Antibody Fv variants against a UPF0033 domain-containing protein

The target is a UPF0033 domain-containing protein from Gammaproteobacteria.

Target sequence: MTDDLQISCHLDTRGTRCPIPLLRAKQALKTMQPGELLEVLSTDPSAKGDFDAMLRHLPHEMVLHSQMAETPVVDRIVIRKGAE

Starting Fv, numbered sequentially along each chain: VH: QVQLQESGPGLVKPSQTLSLTCSFSGFSITNDFDLYGWIRQPSGKGLEWLAHINDEDSKYYNPSLKSRLTISKDTSKNQVSLKITSVTAADTAVYFCARHSLIKYALVSWGQGTLVTVSS VL: DIQMTQSTSSLSASVGDRVTITCRASQSISKYLNWYQQKPGKAVKLLIYWASKLESGVPSRFSGSGSGTDYTLTISSLQQEDFATYFCQQSYSKYLTFGQGTKLEIK

The two are predicted to dock like this:
């Protein structure tokens, strides 16, 4: 891990598929304050693309995407809560 | 059963403010994965998206009209409203409210539309 | 701003025909392309989302295809109730835009 990001909320969605990771992430973001970071772990192969699409329509920002060399591959996505 | 119903003034004079309200029934406008908003269509012409509002009050406006548009919602009445200032004849159109799904990324529900005419 | 172009404004066809309506985006929209049907006096109806996904309750004679900038709606065997105006629309951007519409008329 090459970052020192202070994660406020950790969300493990491994083993689920679209739309579950997105739904859970949006629900978690509703409970957070602007500027706080949400970490999402996902094994859905479409995760990066799905989060990119959703965030184009929301005030939040993906600040990090990385992949962990596991079986299945785990995507780690970090999202900053934006202002309403 | 999900229903969307537009309510508007029918006739508005030039330079006045056009106010529209959309009432939703069969579901709440607090849904996490929906945007609610407005599309218009001048007679015999195409569709033009105007604005959306989400459950957390984030607002999105057509950039070409942004200075004249205000979208708002009233969750206690399950309503979404649009105001268009300084109207001209070019604002004469059928106005539709609609629900945009952030699961399908599509306008999944539309109202029947309400005609607004801008005339002296 | 993403412009959507339906180069054909009107199309004449007969019941039973195979009909194809095209739509082009001014930039790649990664299949975030929807098709709608509009009939006079009726609410606009979603037919196809994400370029090729059939909306629930829509007859299987409707299909969509395409990627990048070029998309098509196909009606495999035209029915009387299919005479309407068809719009494409992109949802790649939060600033939604529509094609000009293609009116499908009885020949």

All structures and changes in binding described here are computational predictions, not experimental observations.

1. The first candidate carries light Y92W, in CDR-L3, where Tyr92 lies against target Arg56 and hydrogen-bonds to it through the backbone. Predicted affinity is essentially unchanged, and the starting design remains the current lead. Tryptophan keeps both interactions, suggesting that either aromatic ring can provide a surface for the arginine's long side chain.

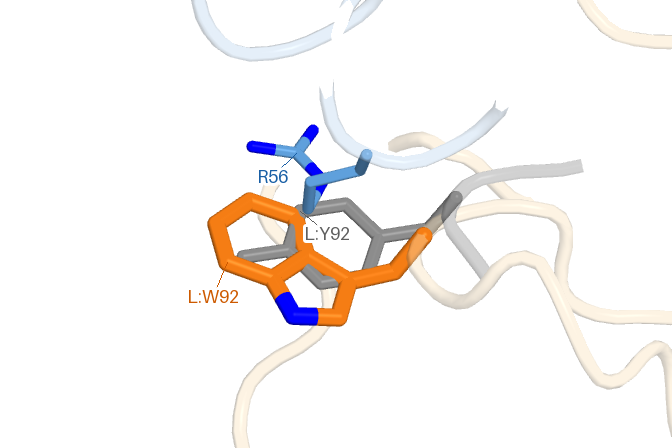
Light Y92W beside target Arg56, with the old side chain in gray, the new one in orange and the target in blue. Dashes in these pictures mark polar contacts in a single prediction; the text follows the consensus of the predictions, so the two can differ.

2. Light Y92T replaces the same ring on target Arg56 with a short, branched alcohol. This candidate is predicted to bind more weakly. Its pose is too uncertain to assign contacts, but threonine presumably cannot cover the arginine as a ring does.

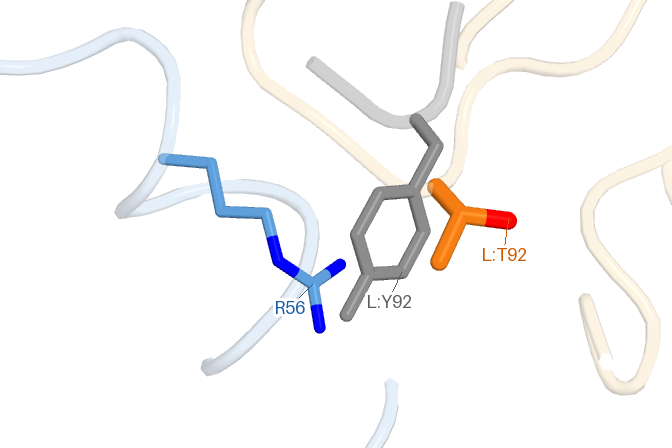
Light Y92T, shown with target Arg56.

3. Heavy L102T changes a CDR-H3 leucine that rests against target His57 and Leu58, where a helix runs into a loop. Predicted affinity falls sharply. No dependable complex emerges; the likely problem is that a shorter, more polar side chain leaves a hydrophobic contact unfilled.

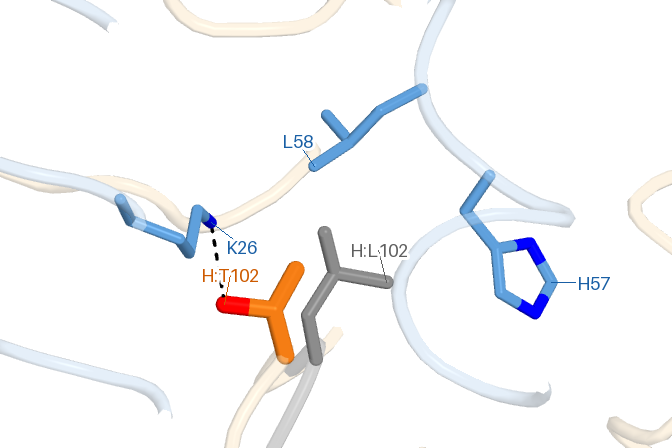
Heavy L102T among target Lys26, His57 and Leu58.

4. Back in CDR-L3, light Y92S exchanges the tyrosine alongside target Arg56 for serine. The mutation is expected to hurt badly, and the binder cannot be placed reliably. Serine could still make a backbone hydrogen bond in principle, so the loss probably reflects the missing ring.

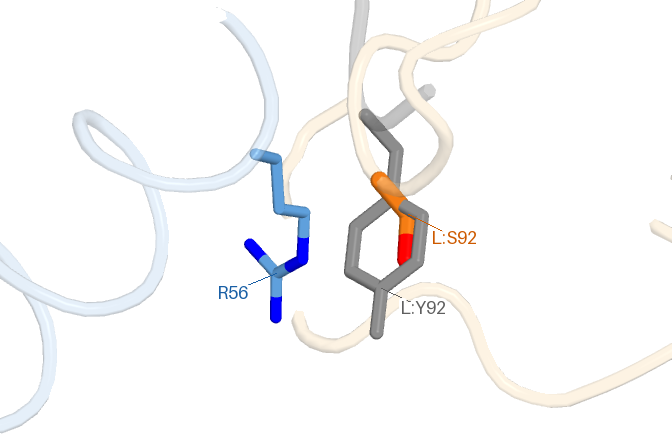
Light Y92S next to target Arg56.

5. Light K94D reverses the charge of a CDR-L3 lysine that only grazes target Arg56 and His57. The modelled interaction gets much weaker, with no well-defined pose. The lysine's slight contacts do not explain this, and an acid near an arginine might even look attractive. An effect on the loop's conformation is one possibility.

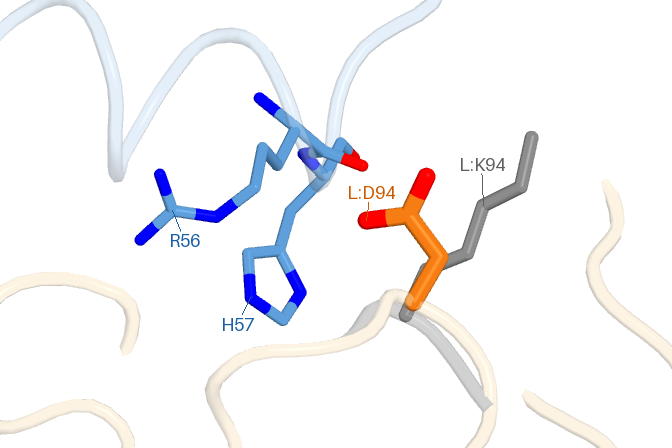
Light K94D laid onto the current lead's pose, near target Arg56 and His57.

6. Heavy Asp55, in CDR-H2, forms salt bridges with target Lys26 and Lys30, a helical turn apart; D55Q makes it longer and neutral. This is predicted to be severely damaging. The new contacts are uncertain, but glutamine cannot form salt bridges, which points to a need for negative charge beside these lysines.

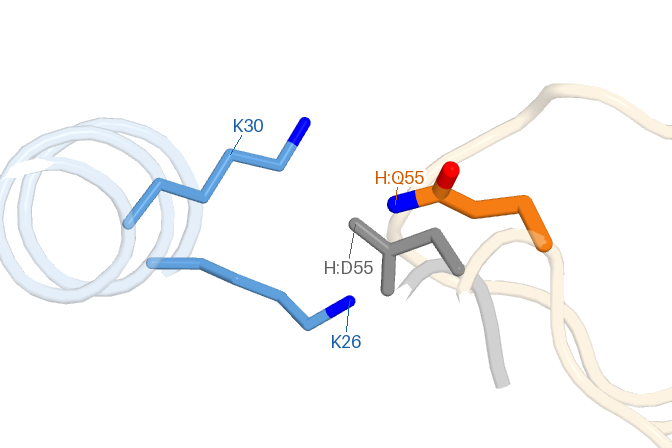
Heavy D55Q with target Lys26 and Lys30.

7. Heavy Y105R alters a CDR-H3 tyrosine that covers target Ala53, Met54 and His57 and hydrogen-bonds to the Met54 backbone. The candidate is predicted to bind far more weakly. Without a reliable structure the cause is conjecture, but a long, positively charged side chain seems ill suited to a partly nonpolar patch close to target Arg56.

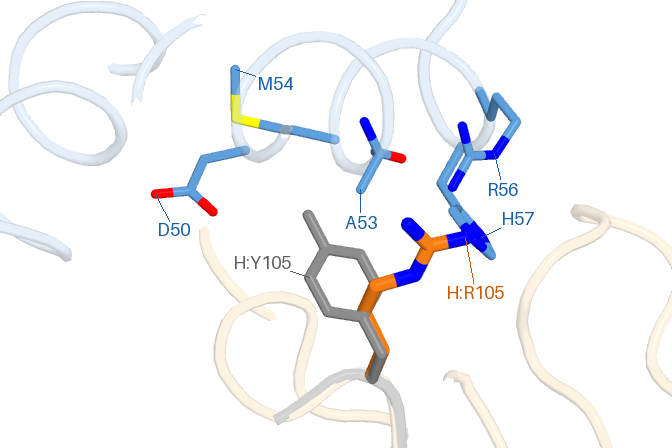
Heavy Y105R superposed on the current lead's pose, with target Asp50, Ala53, Met54, Arg56 and His57.

8. Light Y92N puts a small amide in place of the ring that meets target Arg56. Predicted affinity drops steeply, and the binding geometry is unresolved. Three small polar residues have now fared poorly where tryptophan is tolerated, so a broad aromatic face appears to be what matters.

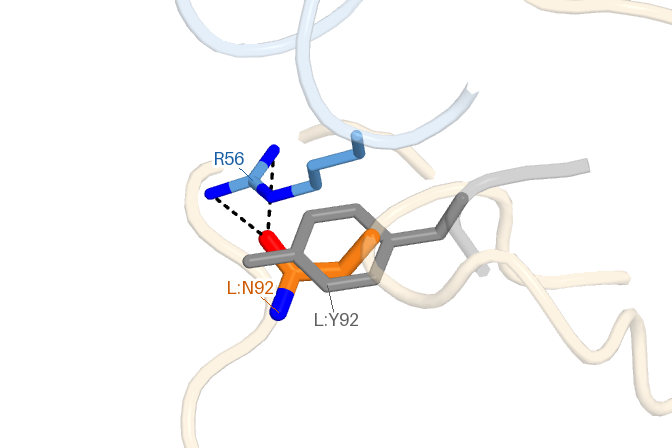
Light Y92N alongside target Arg56.

9. Heavy E56R reverses the charge of a CDR-H2 glutamate that leans on target Lys30 and forms a salt bridge with target Lys81. The modelled interaction becomes far weaker. There is no trustworthy pose to inspect, though arginine among these lysines would plausibly turn attraction into repulsion.

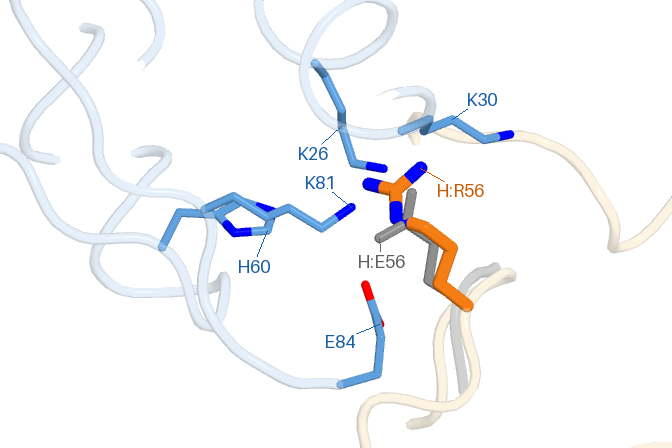
Heavy E56R laid onto the current lead's pose, amid target Lys26, Lys30, His60, Lys81 and Glu84.

10. In CDR-L1, light Y32T removes a ring that contacts target Ala53. The mutation is predicted to be tolerated, with no clear gain, and is not kept. Threonine just brushes target Arg56, while heavy Glu56 gains a salt bridge to target Lys26. Either the ring contributes little or the new bridge offsets its loss.

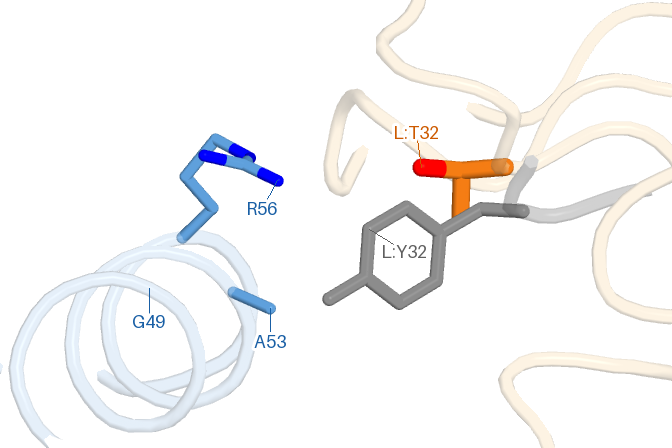
Light Y32T near target Gly49, Ala53 and Arg56.

11. Heavy Y105T shortens the tyrosine that spans target Ala53, Met54 and His57 and bonds to the Met54 backbone. This candidate is predicted to bind more tightly and becomes the current lead. Threonine only skims Ala53 and His57, but heavy His100 now reaches target His57, and heavy Leu102 reaches target Met54. Heavy Asp32 also meets target Leu23, while heavy Phe33 loses contact with target Lys26. A small, neutral residue may let the rest of CDR-H3 settle against the helix, as the bulky, charged arginine would not.

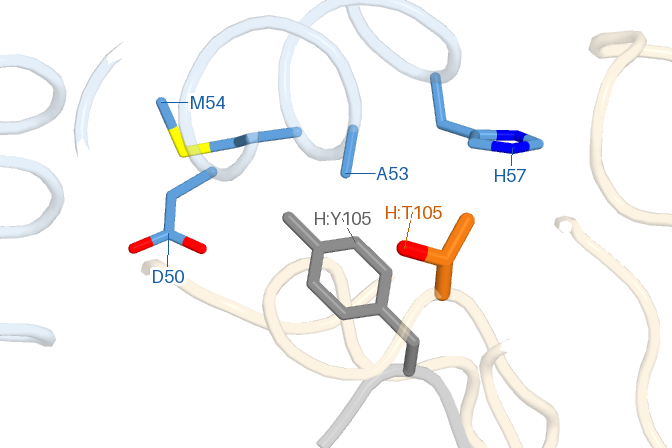
Heavy Y105T with target Asp50, Ala53, Met54 and His57.

12. Heavy L102T is now made in the new lead, where the leucine touches target Met54 as well as His57 and Leu58. Once more predicted affinity falls a long way, and the complex is poorly defined. The same result in both backgrounds argues that this leucine is a hydrophobic anchor.

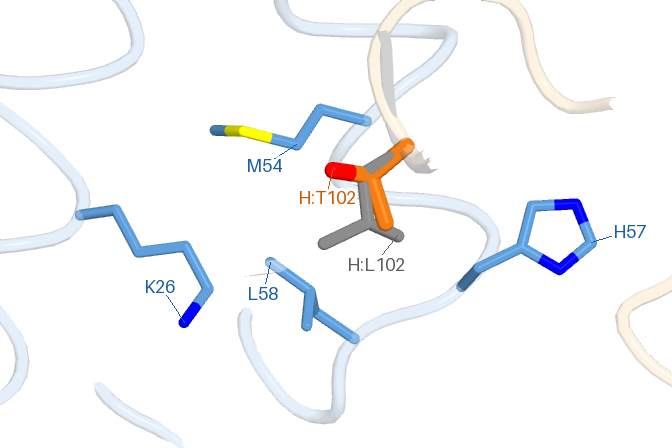
Heavy L102T overlaid on the current lead's pose, with target Lys26, Met54, His57 and Leu58.

13. Heavy H100F swaps the CDR-H3 histidine lying against target His57 for phenylalanine. Predicted affinity rises substantially, and the mutation joins heavy Y105T in the current lead. The new ring keeps the His57 contact. Heavy Phe33 regains its contact with target Lys26 and adds a backbone hydrogen bond to it, and heavy Ile103 meets target Pro19. Heavy Asp32, meanwhile, loses its interactions with target Leu23, Lys26 and Lys30. A slightly larger, nonpolar ring probably costs less to bury and seats the loops better, although these traded contacts do not by themselves explain so large a gain.

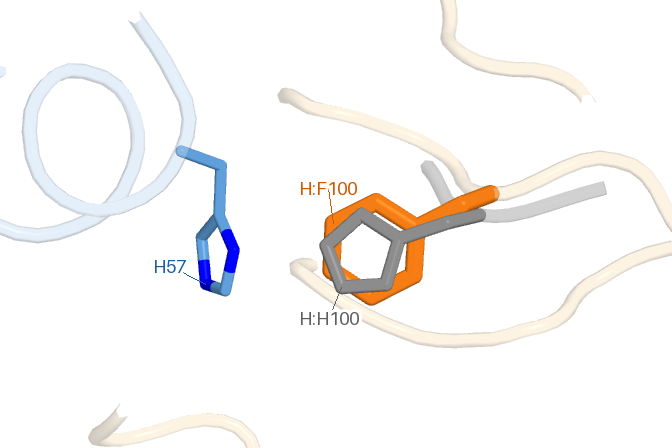
Heavy H100F beside target His57.

14. Heavy Y60F deletes the hydroxyl of a CDR-H2 tyrosine that hydrogen-bonds to the backbone of target His57. The change is expected to hurt. Phenylalanine rests on target Leu58 but cannot make that bond, which is the simplest explanation. Heavy Asp32 recovers its salt bridge to target Lys30 and takes over the backbone bond to target Lys26 from heavy Phe33, apparently without making up the difference.

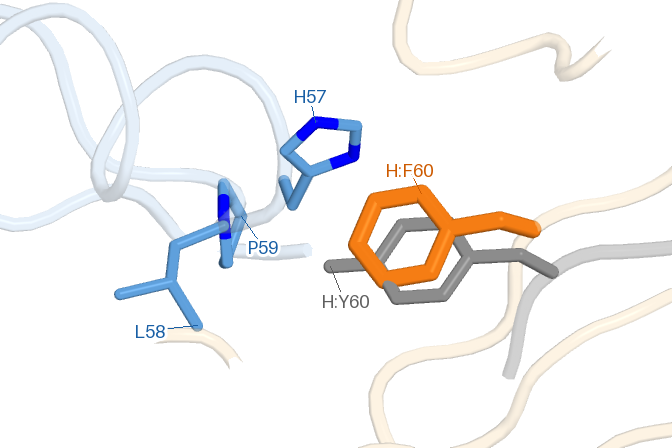
Heavy Y60F near target His57, Leu58 and Pro59.

15. Light Y32S trims a tyrosine that, in the current lead, touches both target Ala53 and Arg56. Predicted binding stays about level, so the tyrosine is retained. Serine makes only glancing contact with Arg56. Heavy Asp32 regains its bonds to target Lys26 and Lys30, and heavy Ile103 meets target Leu22, while heavy Phe33 gives up its Lys26 hydrogen bond and its contacts with target Leu22 and Met54. As with threonine, the light-chain ring seems dispensable.

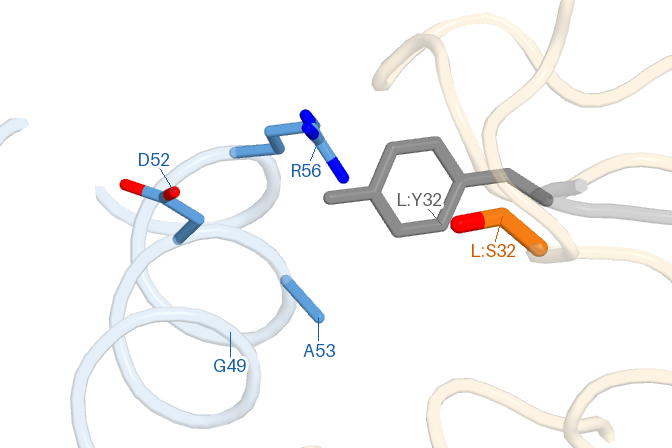
Light Y32S with target Gly49, Asp52, Ala53 and Arg56.

16. Light Y32W enlarges that same ring beside target Ala53 and Arg56. The modelled interaction gets weaker. Tryptophan keeps the Ala53 contact but loses Arg56. Since small residues that scarcely reach the arginine are tolerated, awkward bulk is a likelier cause than the lost contact.

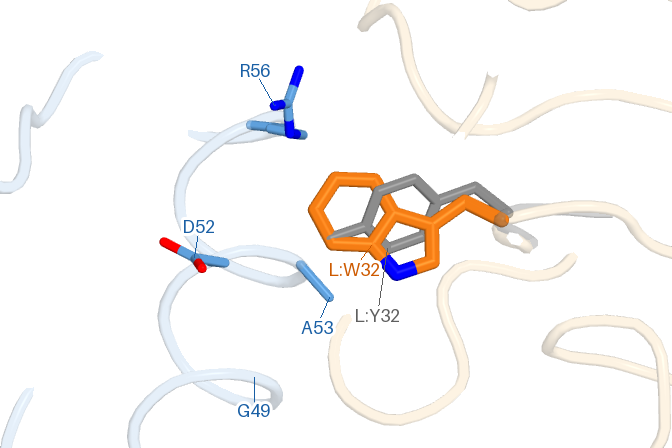
Light Y32W among target Gly49, Asp52, Ala53 and Arg56.

17. Light Ser91, in CDR-L3, makes a backbone hydrogen bond to target His57, and S91W gives it an indole side chain. This is predicted to be highly damaging. Tryptophan keeps the bond, adds another and lies against His57, yet heavy Phe100 loses its own contact with that histidine. The salt bridge from heavy Glu56 to target Lys81 also goes, as does the backbone bond from heavy Phe33 to target Lys26. The indole appears to gain its local contacts by displacing the heavy chain.

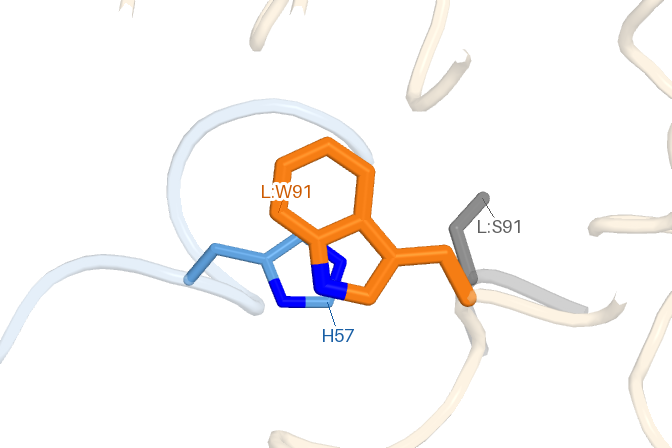
Light S91W next to target His57.

18. Heavy F33L changes a CDR-H1 phenylalanine that contacts target Leu22, Leu23, Lys26 and Met54, with a backbone hydrogen bond to Lys26. The mutation is predicted to be advantageous and is carried forward. Leucine keeps only the Leu22 and Leu23 contacts, and heavy Leu102 no longer touches target Lys26. Heavy Asp32, however, gains contact with target Leu23, a backbone hydrogen bond to Lys26 and a hydrogen bond to Gln27. The smaller hydrophobic residue may allow the whole loop to fit this helix better.

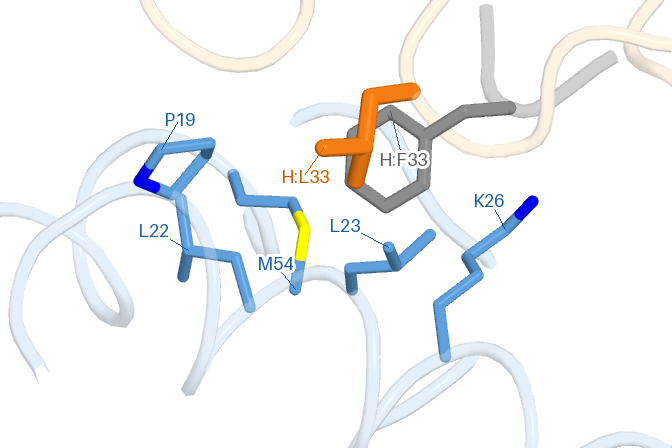
Heavy F33L with target Pro19, Leu22, Leu23, Lys26 and Met54.

The best design of the series combines heavy F33L, H100F and Y105T with an unchanged light chain. Its interface is modelled with confidence, and it is predicted to bind far more tightly than the starting Fv.

Final sequence: VH: QVQLQESGPGLVKPSQTLSLTCSFSGFSITNDLDLYGWIRQPSGKGLEWLAHINDEDSKYYNPSLKSRLTISKDTSKNQVSLKITSVTAADTAVYFCARFSLIKTALVSWGQGTLVTVSS VL: DIQMTQSTSSLSASVGDRVTITCRASQSISKYLNWYQQKPGKAVKLLIYWASKLESGVPSRFSGSGSGTDYTLTISSLQQEDFATYFCQQSYSKYLTFGQGTKLEIK

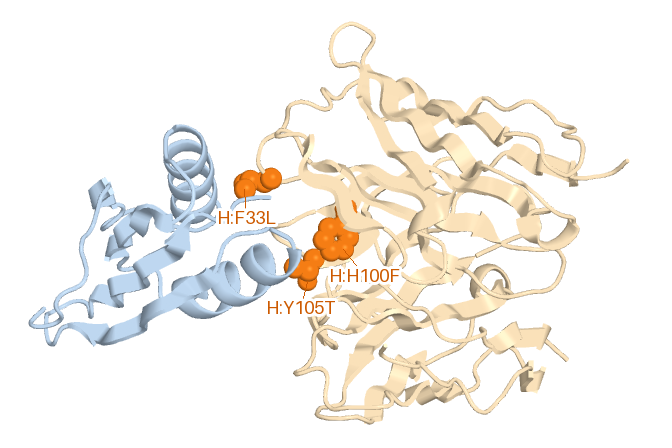
The whole final complex, with the target pale blue, the binder pale orange and the side chains that differ from the start as orange spheres.

The predictions favor a binder that surrounds target Met54, His57 and Leu58 with well-fitted nonpolar side chains. In the heavy chain, that means phenylalanine at 100 and leucine at 102, with a small, neutral threonine at 105. Heavy position 33 does better with leucine than phenylalanine against target Leu22 and Leu23. Heavy 60 prefers tyrosine to phenylalanine, although the final model shows it contacting target His57 and Leu58 without the earlier hydrogen bond.

Around target Lys26 and Lys30, the models favor acids: heavy Asp55 and Glu56, accompanied by heavy Asp32, which is never itself varied. In the light chain, they favor an aromatic residue at 92 against target Arg56, serine at 91 and lysine at 94, while position 32 accepts tyrosine or a small alcohol. The changes to avoid are loss of negative charge at heavy 55 or 56, arginine at heavy 105, aspartate at light 94, small polar residues at heavy 102 or light 92, and tryptophan at light 32 or 91.